User: The target is histidine--tRNA ligase from Protostomia, possibly just one domain of it.

Target sequence: MEAKLHIEQMQVRTTETQVFIASAQKNLLQERMKLCGKLWDEGFKVEMAYKANPKLLTQLQYCEDRLIPLVLIVGERELQEGVVKLRNVKTREEQDVPLTELVPTLRSVLTSI

Starting binder: NNDEDDDADYYIMIIEFLIERLQKQGMSRKEAIELIRKLRRNASSIEELLRLFHEVILRRRRQ

The two are predicted to dock like this:
Amino acid sequence: MEAKLHIEQMQVRTTETQVFIASAQKNLLQERMKLCGKLWDEGFKVEMAYKANPKLLTQLQYCEDRLIPLVLIVGERELQEGVVKLRNVKTREEQDVPLTELVPTLRSVLTSI
Amino acid sequence: NNDEDDDADYYIMIIEFLIERLQKQGMSRKEAIELIRKLRRNASSIEELLRLFHEVILRRRRQ
């Protein structure tokens, strides 16, 4: 019984999410939803935390547990500068990506992993 | 409990977001609300509602 549930959980994780949108600060739900909608329009499989004030570490642990390959980290300063942090979950490498370059960057990274 | 102000605020914001997404695809506000109500009846949580909505959006684009 438990082995069936474990296998079903693994299959759902591997087929659903390419990118997780995380927040580093409070009250960024609207900004997460805006970014999520843009990436959905581009055909990406995107997940985000639905709570107003999720803790960043919890979100990163969720991605590691679900084998989600990429995290976009949104903060107030990043939004003011027109960037987002792209984190590779496996390597833990982070880079600032301009919002204008986000879609081609995501396509390139997702193709190479 | 029904004193979760954060939950009520998020519900409203999430529903308006979903309506906006459907309207961008050409649906009227009334039609969008009706679709979301159908999805809500089949969802046991807001997480599940968002998951079902995402599948609807992807399938409409593929057609």

All structures and binding effects here are predicted by computation, and none is an experimental result.

What does the edit I14L do to the binder in the first trial?

Model: It is predicted to be harmless, with no real gain. The starting design has no reliable placement on the target, whereas the variant rests Leu14, in its first helix, against the target's Tyr50. That hydrophobic contact brings no clear advantage, so the start remains the running best.

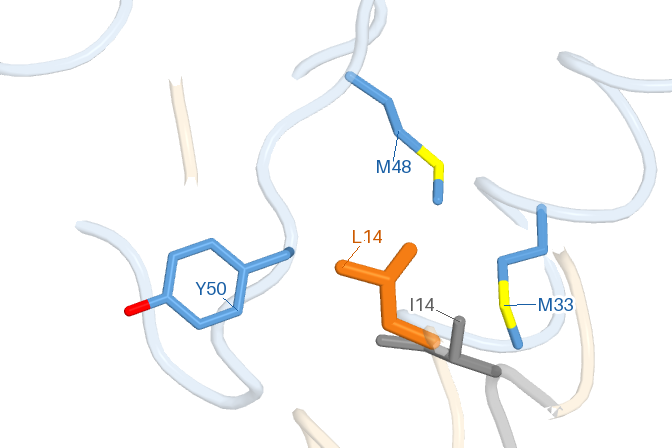
I14L near the target's Met33, Met48 and Tyr50, with the old side chain gray, the new one orange and target residues blue. In every panel, a dashed line is a polar contact in that particular model; only those that persist from model to model count as bonds in the text.

User: What about F17S+R51H?

Model: This pair is predicted to be harmful and is dropped. The first helix trades an aromatic ring for a small polar group, and the third loses a long, positive side chain. Neither design docks convincingly, so contacts cannot explain the decline.

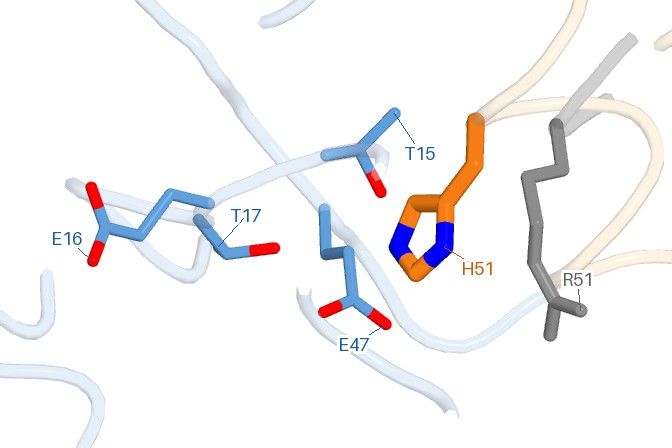
R51H beside the target's Thr15, Glu16, Thr17 and Glu47.

User: And Y10W+I14K, both in the first helix?

Model: The variant is predicted to bind more weakly, and it is set aside. It enlarges one ring and puts a charge in place of a hydrophobic side chain. With its position on the target still uncertain, neither edit can be singled out.

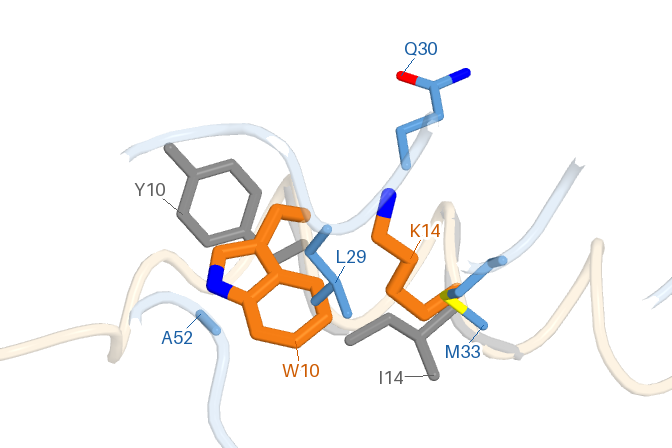
Y10W+I14K near the target's Leu29, Gln30, Met33 and Ala52.

User: How does F17W+F53M fare?

Model: Predicted binding is essentially unchanged, so the start stays. The variant does settle on the target, with Trp17 against Met33, Cys36 and Trp40, which suggests that this helical patch can take a large ring. The binder's Met53, in the third helix, makes no lasting contact.

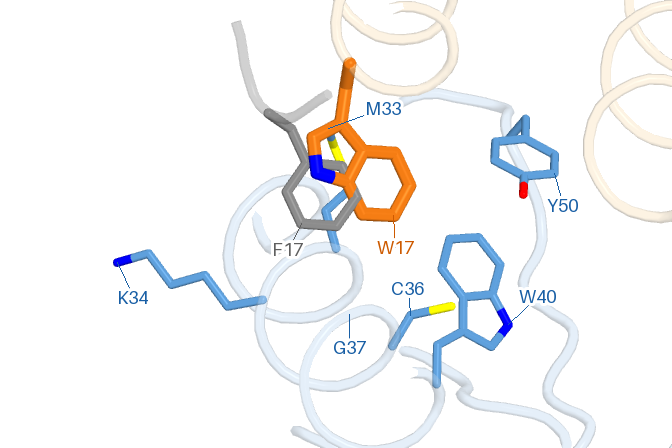
F17W with the target's Met33, Cys36, Gly37 and Trp40.

User: What happens with I14P+R21G+R51L+R61S?

Model: Together they are predicted to be harmful and are discarded. Proline and glycine tend to destabilize helices, and both land in the first one, while the binder also loses three arginines. Either could matter, but there is no dependable complex to inspect.

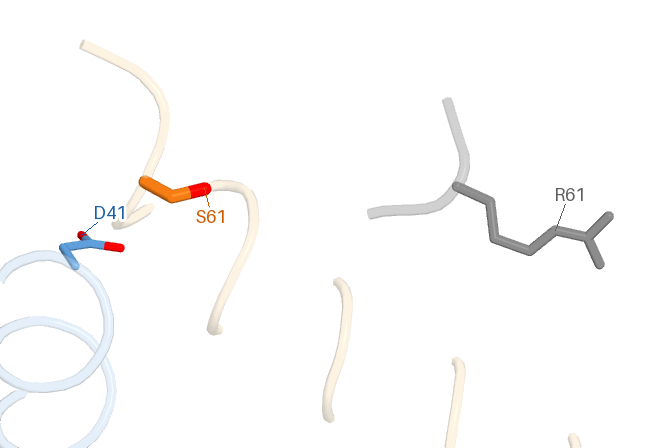
R61S near the target's Asp41.

User: And F17Y+L50N+H54K+L58I?

Model: Weaker binding is predicted, so the start remains the running best. The ring at binder position 17 gains a hydroxyl, and the third helix is altered in three places, including a hydrophobic leucine turned polar. The docking stays unresolved, leaving the cause open.

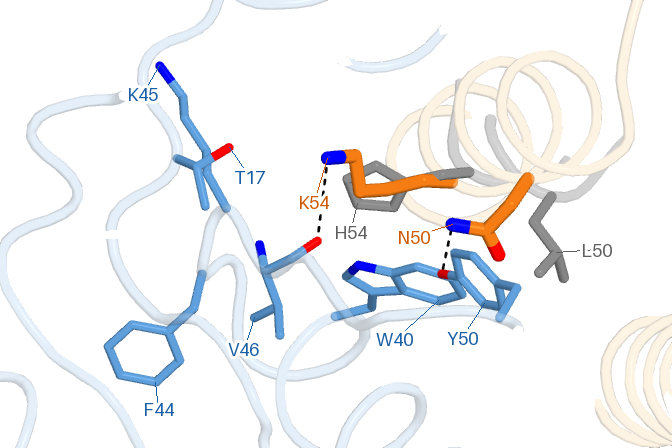
H54K and L50N near the target's Thr17, Trp40, Lys45, Val46 and Tyr50.

User: What does M13K do alone?

Model: It is predicted to be helpful, and it becomes the running best. The binder now takes a defined position, with Lys13 in its first helix lying against the target's Leu29. Lysine's carbon chain can cover a hydrophobic neighbor while its charge stays in water, though this does not explain why methionine fares worse.

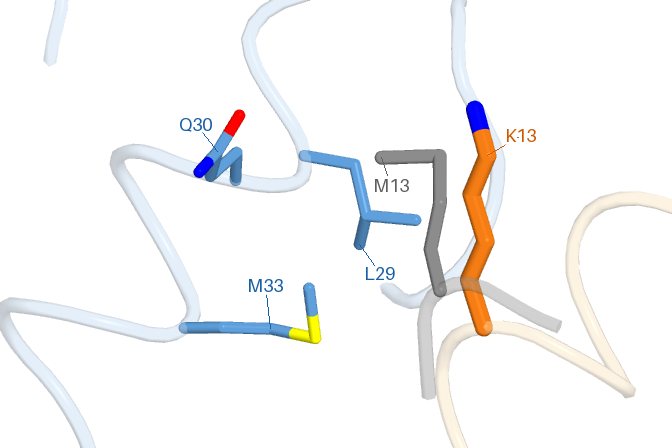
M13K beside the target's Leu29, Gln30 and Met33.

User: Building on that, what about R21M?

Model: The binder is predicted to bind more weakly, so Arg21 stays. From the first helix, that arginine lies against the target's Gly37 and Trp40 and forms a salt bridge with Asp41. With methionine, the complex becomes uncertain again. A plausible inference is that this spot beside an acidic residue prefers a polar tip.

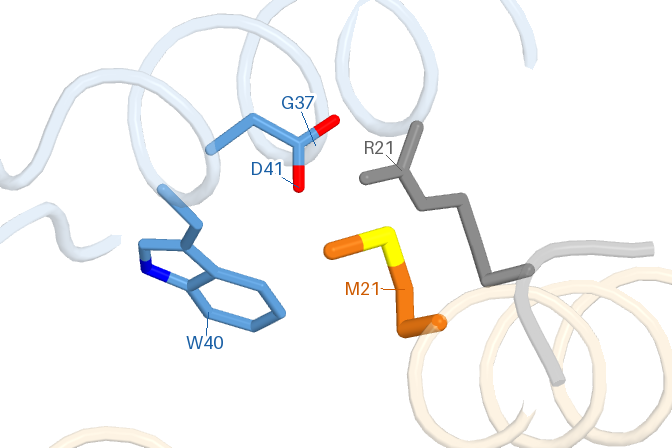
R21M with the target's Gly37, Trp40 and Asp41.

User: How about K38R+H54R?

Model: This pair is predicted to bind much more tightly and is carried forward. In the third helix, His54 touches the target's Trp40 and Lys45 and hydrogen-bonds to the backbone of Phe44. Arg54 keeps the Trp40 and Lys45 contacts, adds Val46, and hydrogen-bonds instead to Thr17 and the Val46 backbone.

The binder also shifts. Its Phe17 gains the target's Gly37 and Met48 and its Leu50 gains Tyr50, while its Tyr10 leaves Leu29 and its Leu18 leaves Trp40. Position 38, in the second helix, has no stable contact either way. Arginine's reach and hydrogen-bond donors at 54 are therefore the likelier cause, although that edit is not isolated.

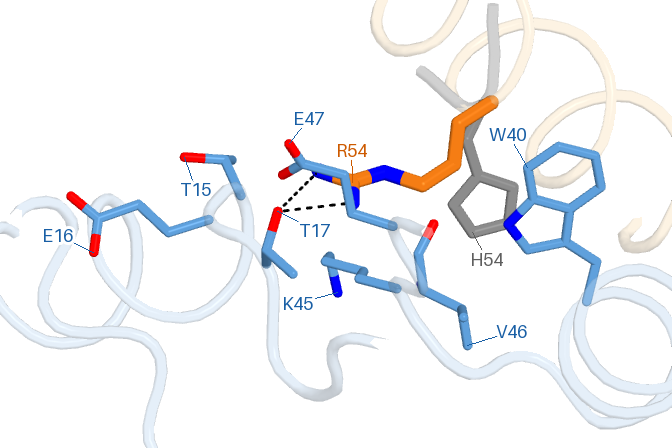
H54R among the target's Thr17, Trp40, Lys45 and Val46.

User: What comes of E55D+I57V?

Model: These third-helix edits are predicted to be harmless, but are not kept. Binder position 55 stays clear of the target, and Val57 touches the target's Trp40 as Ile57 does, so a slightly smaller hydrophobic group seems sufficient. The binder's Tyr10 loses the target's Ala52 at no evident cost.

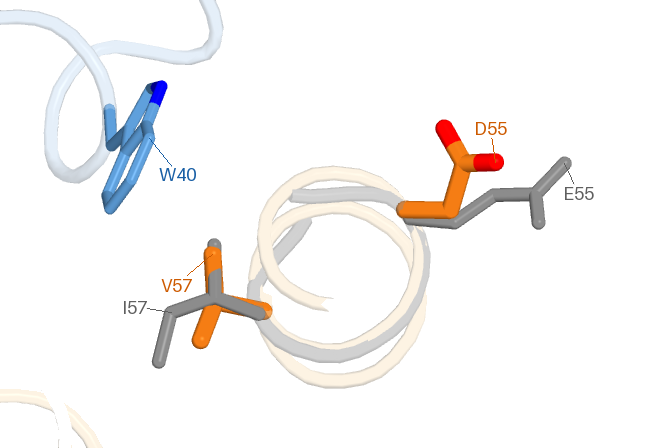
I57V and E55D, with the target's Trp40.

User: And K13L+L52M?

Model: The prediction hardly moves, and the running best stands. Leu13 meets the target's Leu29 just as Lys13 does, suggesting that the charge is dispensable here. Binder position 52, in the third helix, has no persistent partner with either side chain, and Tyr10 again loses the target's Ala52.

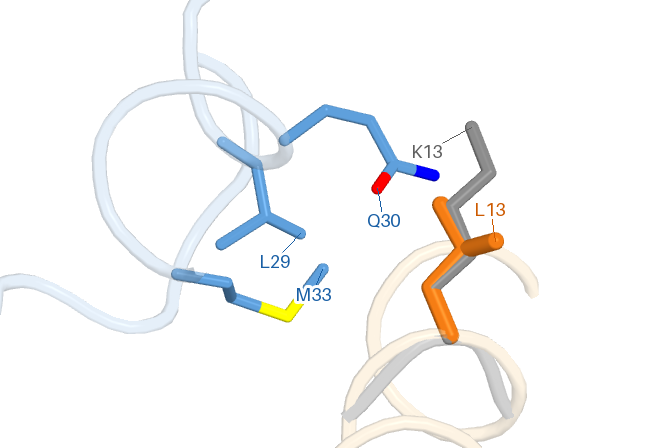
K13L near the target's Leu29, Gln30 and Met33.

User: What about I14V+R54D?

Model: The pair is predicted to be very harmful and is rejected. The binder's Ile14 touches the target's Met33 and Tyr50, and Arg54 bonds to Thr17 and the Val46 backbone, but the variant has no credible binding position. Aspartate is short, negative and unable to donate those hydrogen bonds, making it the main suspect. The smaller valine may contribute too.

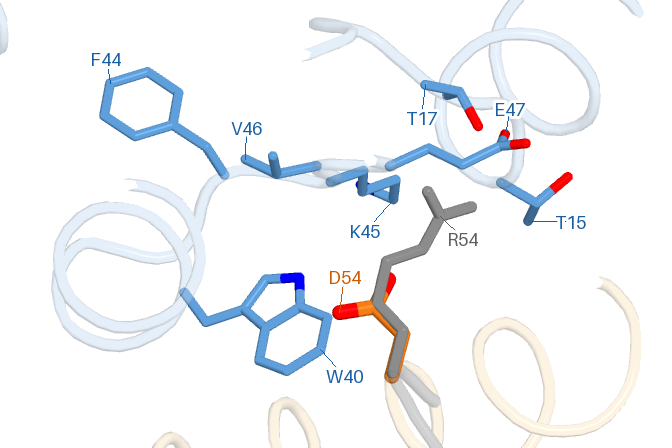
R54D with the target's Thr17, Trp40, Lys45 and Val46.

User: What does R21Q do?

Model: It is predicted to be harmless, though Arg21 is retained. The salt bridge to the target's Asp41 and the hydrogen bond to the Gly37 backbone disappear, as does Tyr10's contact with Ala52. In exchange, the binder's Gln21 and Leu18 both reach the target's Trp40. The salt bridge thus looks optional in this design, at least with a polar replacement.

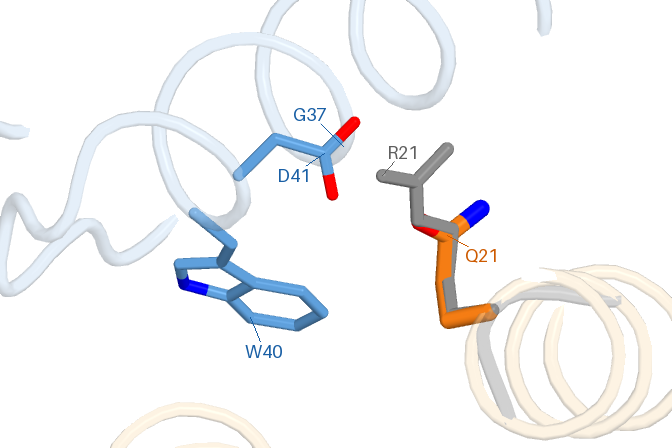
R21Q beside the target's Gly37, Trp40 and Asp41.

User: And F17D?

Model: Far weaker binding is predicted, so Phe17 stays. Its ring fills a patch formed by the target's Met33, Cys36, Gly37, Trp40 and Met48, and with aspartate the binder no longer docks reliably. A small charged group probably leaves that hydrophobic surface uncovered and is costly to remove from water.

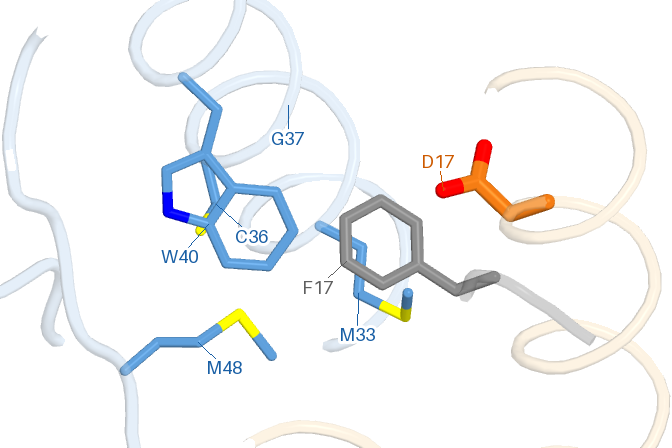
F17D with the target's Met33, Cys36, Gly37, Trp40 and Met48.

User: How does N1D+D6E turn out?

Model: It makes no appreciable predicted difference and is not adopted. Both edits lie in the binder's opening loop. Position 1 holds no contact, and Asp6 only grazes the target's Ala52 and Asn53, so losing that touch with Glu6 seems to matter little.

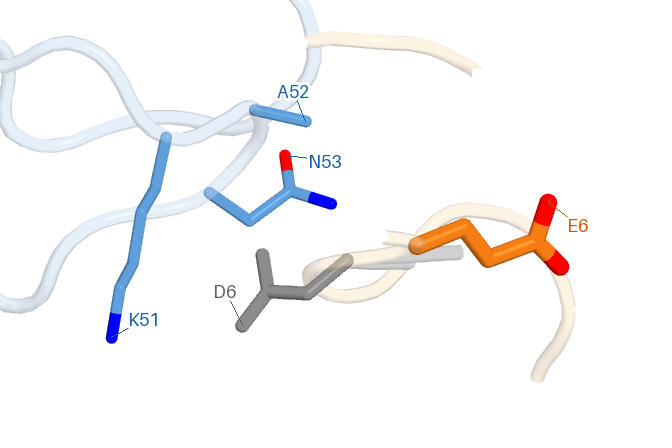
D6E near the target's Lys51, Ala52 and Asn53.

User: What about I46M+E47H+L52M+E55D, all in the third helix?

Model: This set is predicted to be helpful and becomes the running best. Met46 keeps the old contact with the target's Tyr50, and His47 touches Tyr62 as well as Tyr50. Two formerly idle positions engage: Met52 meets the target's Gln11 and Thr14, and Asp55 hydrogen-bonds to Thr15, including its backbone. The binder's Arg51 gains the target's Thr14, Glu47 and Arg66.

In return, the binder's Tyr10 loses Ala52, its Phe17 loses Cys36, and its Arg54 gives up the bond to the Val46 backbone. L52M and E55D each appear in earlier neutral pairs, so their contacts may depend on this combination. No single edit can take the credit.

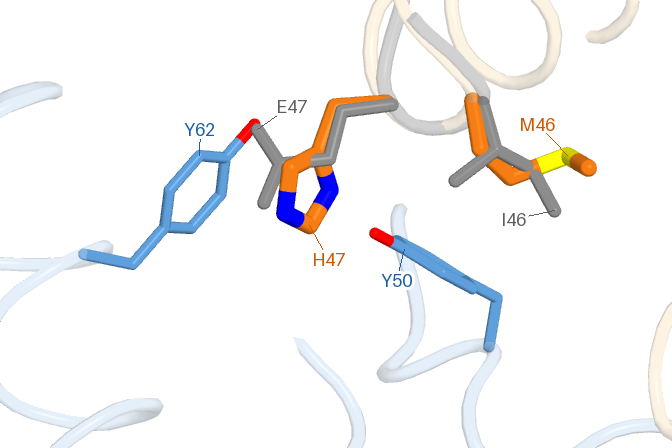
E47H and I46M with the target's Tyr50 and Tyr62.

User: And R21Q+R61M?

Model: The variant is predicted to bind more weakly and is dropped. Gln21 keeps the target's Trp40 but loses the bonds to Gly37 and Asp41. Near the binder's end, Arg61 hydrogen-bonds to the Asp41 backbone and touches Glu42 and Gly43, whereas Met61 merely rests on Trp40 and Asp41. The binder's Arg54 and Asp55 also each lose a hydrogen bond to the target's Thr15.

Since R21Q alone is tolerated in the earlier design, the cause may be R61M, or the removal of both positive charges from this acidic stretch.

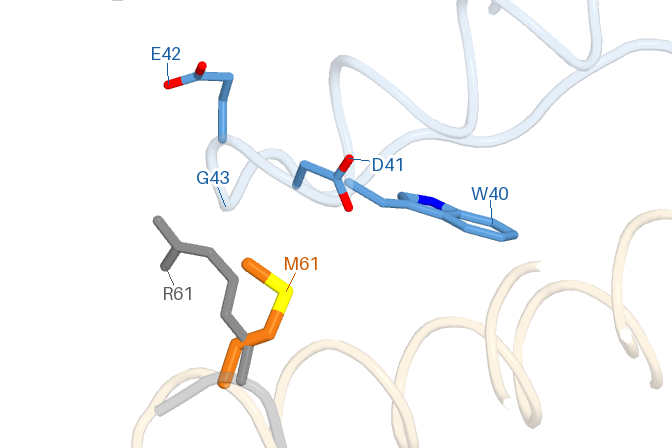
R61M beside the target's Trp40, Asp41, Glu42 and Gly43.

User: What happens with F17L+N42Q+L50G+R51V?

Model: These edits are predicted to be strongly harmful, and none is kept. The binder shifts, and Leu17 touches the target's Gln30 and Met33, giving up Gly37, Trp40 and Met48. Gln42, in the second helix, loses the hydrogen bond to the target's Gln11. Gly50 only brushes Trp40 and Tyr50, and Val51 loses arginine's salt bridge to the target's Glu47 and hydrogen bond to Tyr62.

New contacts from the binder's Tyr10, Ile14 and Leu18 apparently cannot compensate. With so much lost together, the blame cannot be divided.

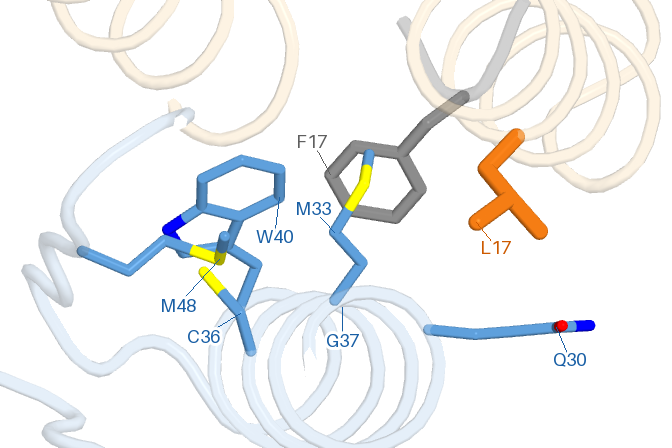
F17L with the target's Gln30, Met33, Gly37, Trp40 and Met48.

User: Which design is best overall, and what does this target want?

Model: The best carries M13K+K38R+I46M+E47H+L52M+H54R+E55D. It is predicted to bind far more tightly than the start, with a confidently modelled interface.

Final binder: NNDEDDDADYYIKIIEFLIERLQKQGMSRKEAIELIRRLRRNASSMHELLRMFRDVILRRRRQ

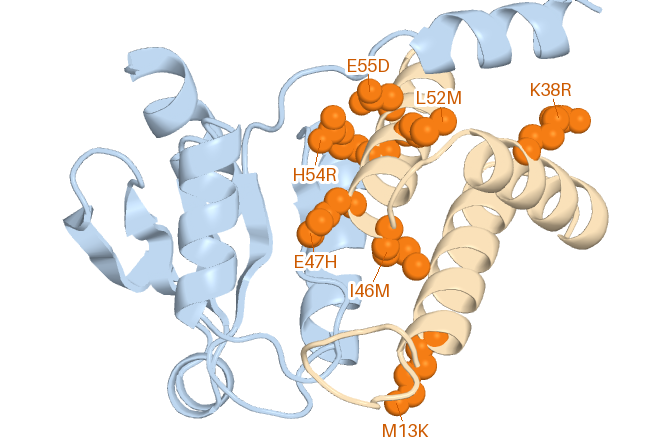
The final complex, with the target pale blue, the binder pale orange and side chains that differ from the start as orange spheres.

The predictions favor a large aromatic side chain at binder position 17, covering the target's Met33, Gly37, Trp40 and Met48. They also favor arginine at 54, reaching across the target's Trp40, Lys45 and Val46 to hydrogen-bond with Thr15 and Thr17. Around these, the binder's hydrophobic Ile14, Met46 and Leu50, along with Tyr10 and His47, surround the target's Tyr50, while its Phe53, Ile57 and Leu58 cover Trp40.

At the edges, the favored design has arginines at 21 and 61 facing the target's Asp41, Arg51 pairing with the target's Glu47, and Asp55 bonding to Thr15. Lysine or leucine serves at binder position 13, and the opening loop tolerates the edits tried.

The predictions argue against aspartate at 17, methionine at 21 and removing both arginines near the target's Asp41. With less certainty, because these edits come in groups, they also disfavor an acid at 54, small side chains at 17, 50 or 51, and proline or glycine within the helices.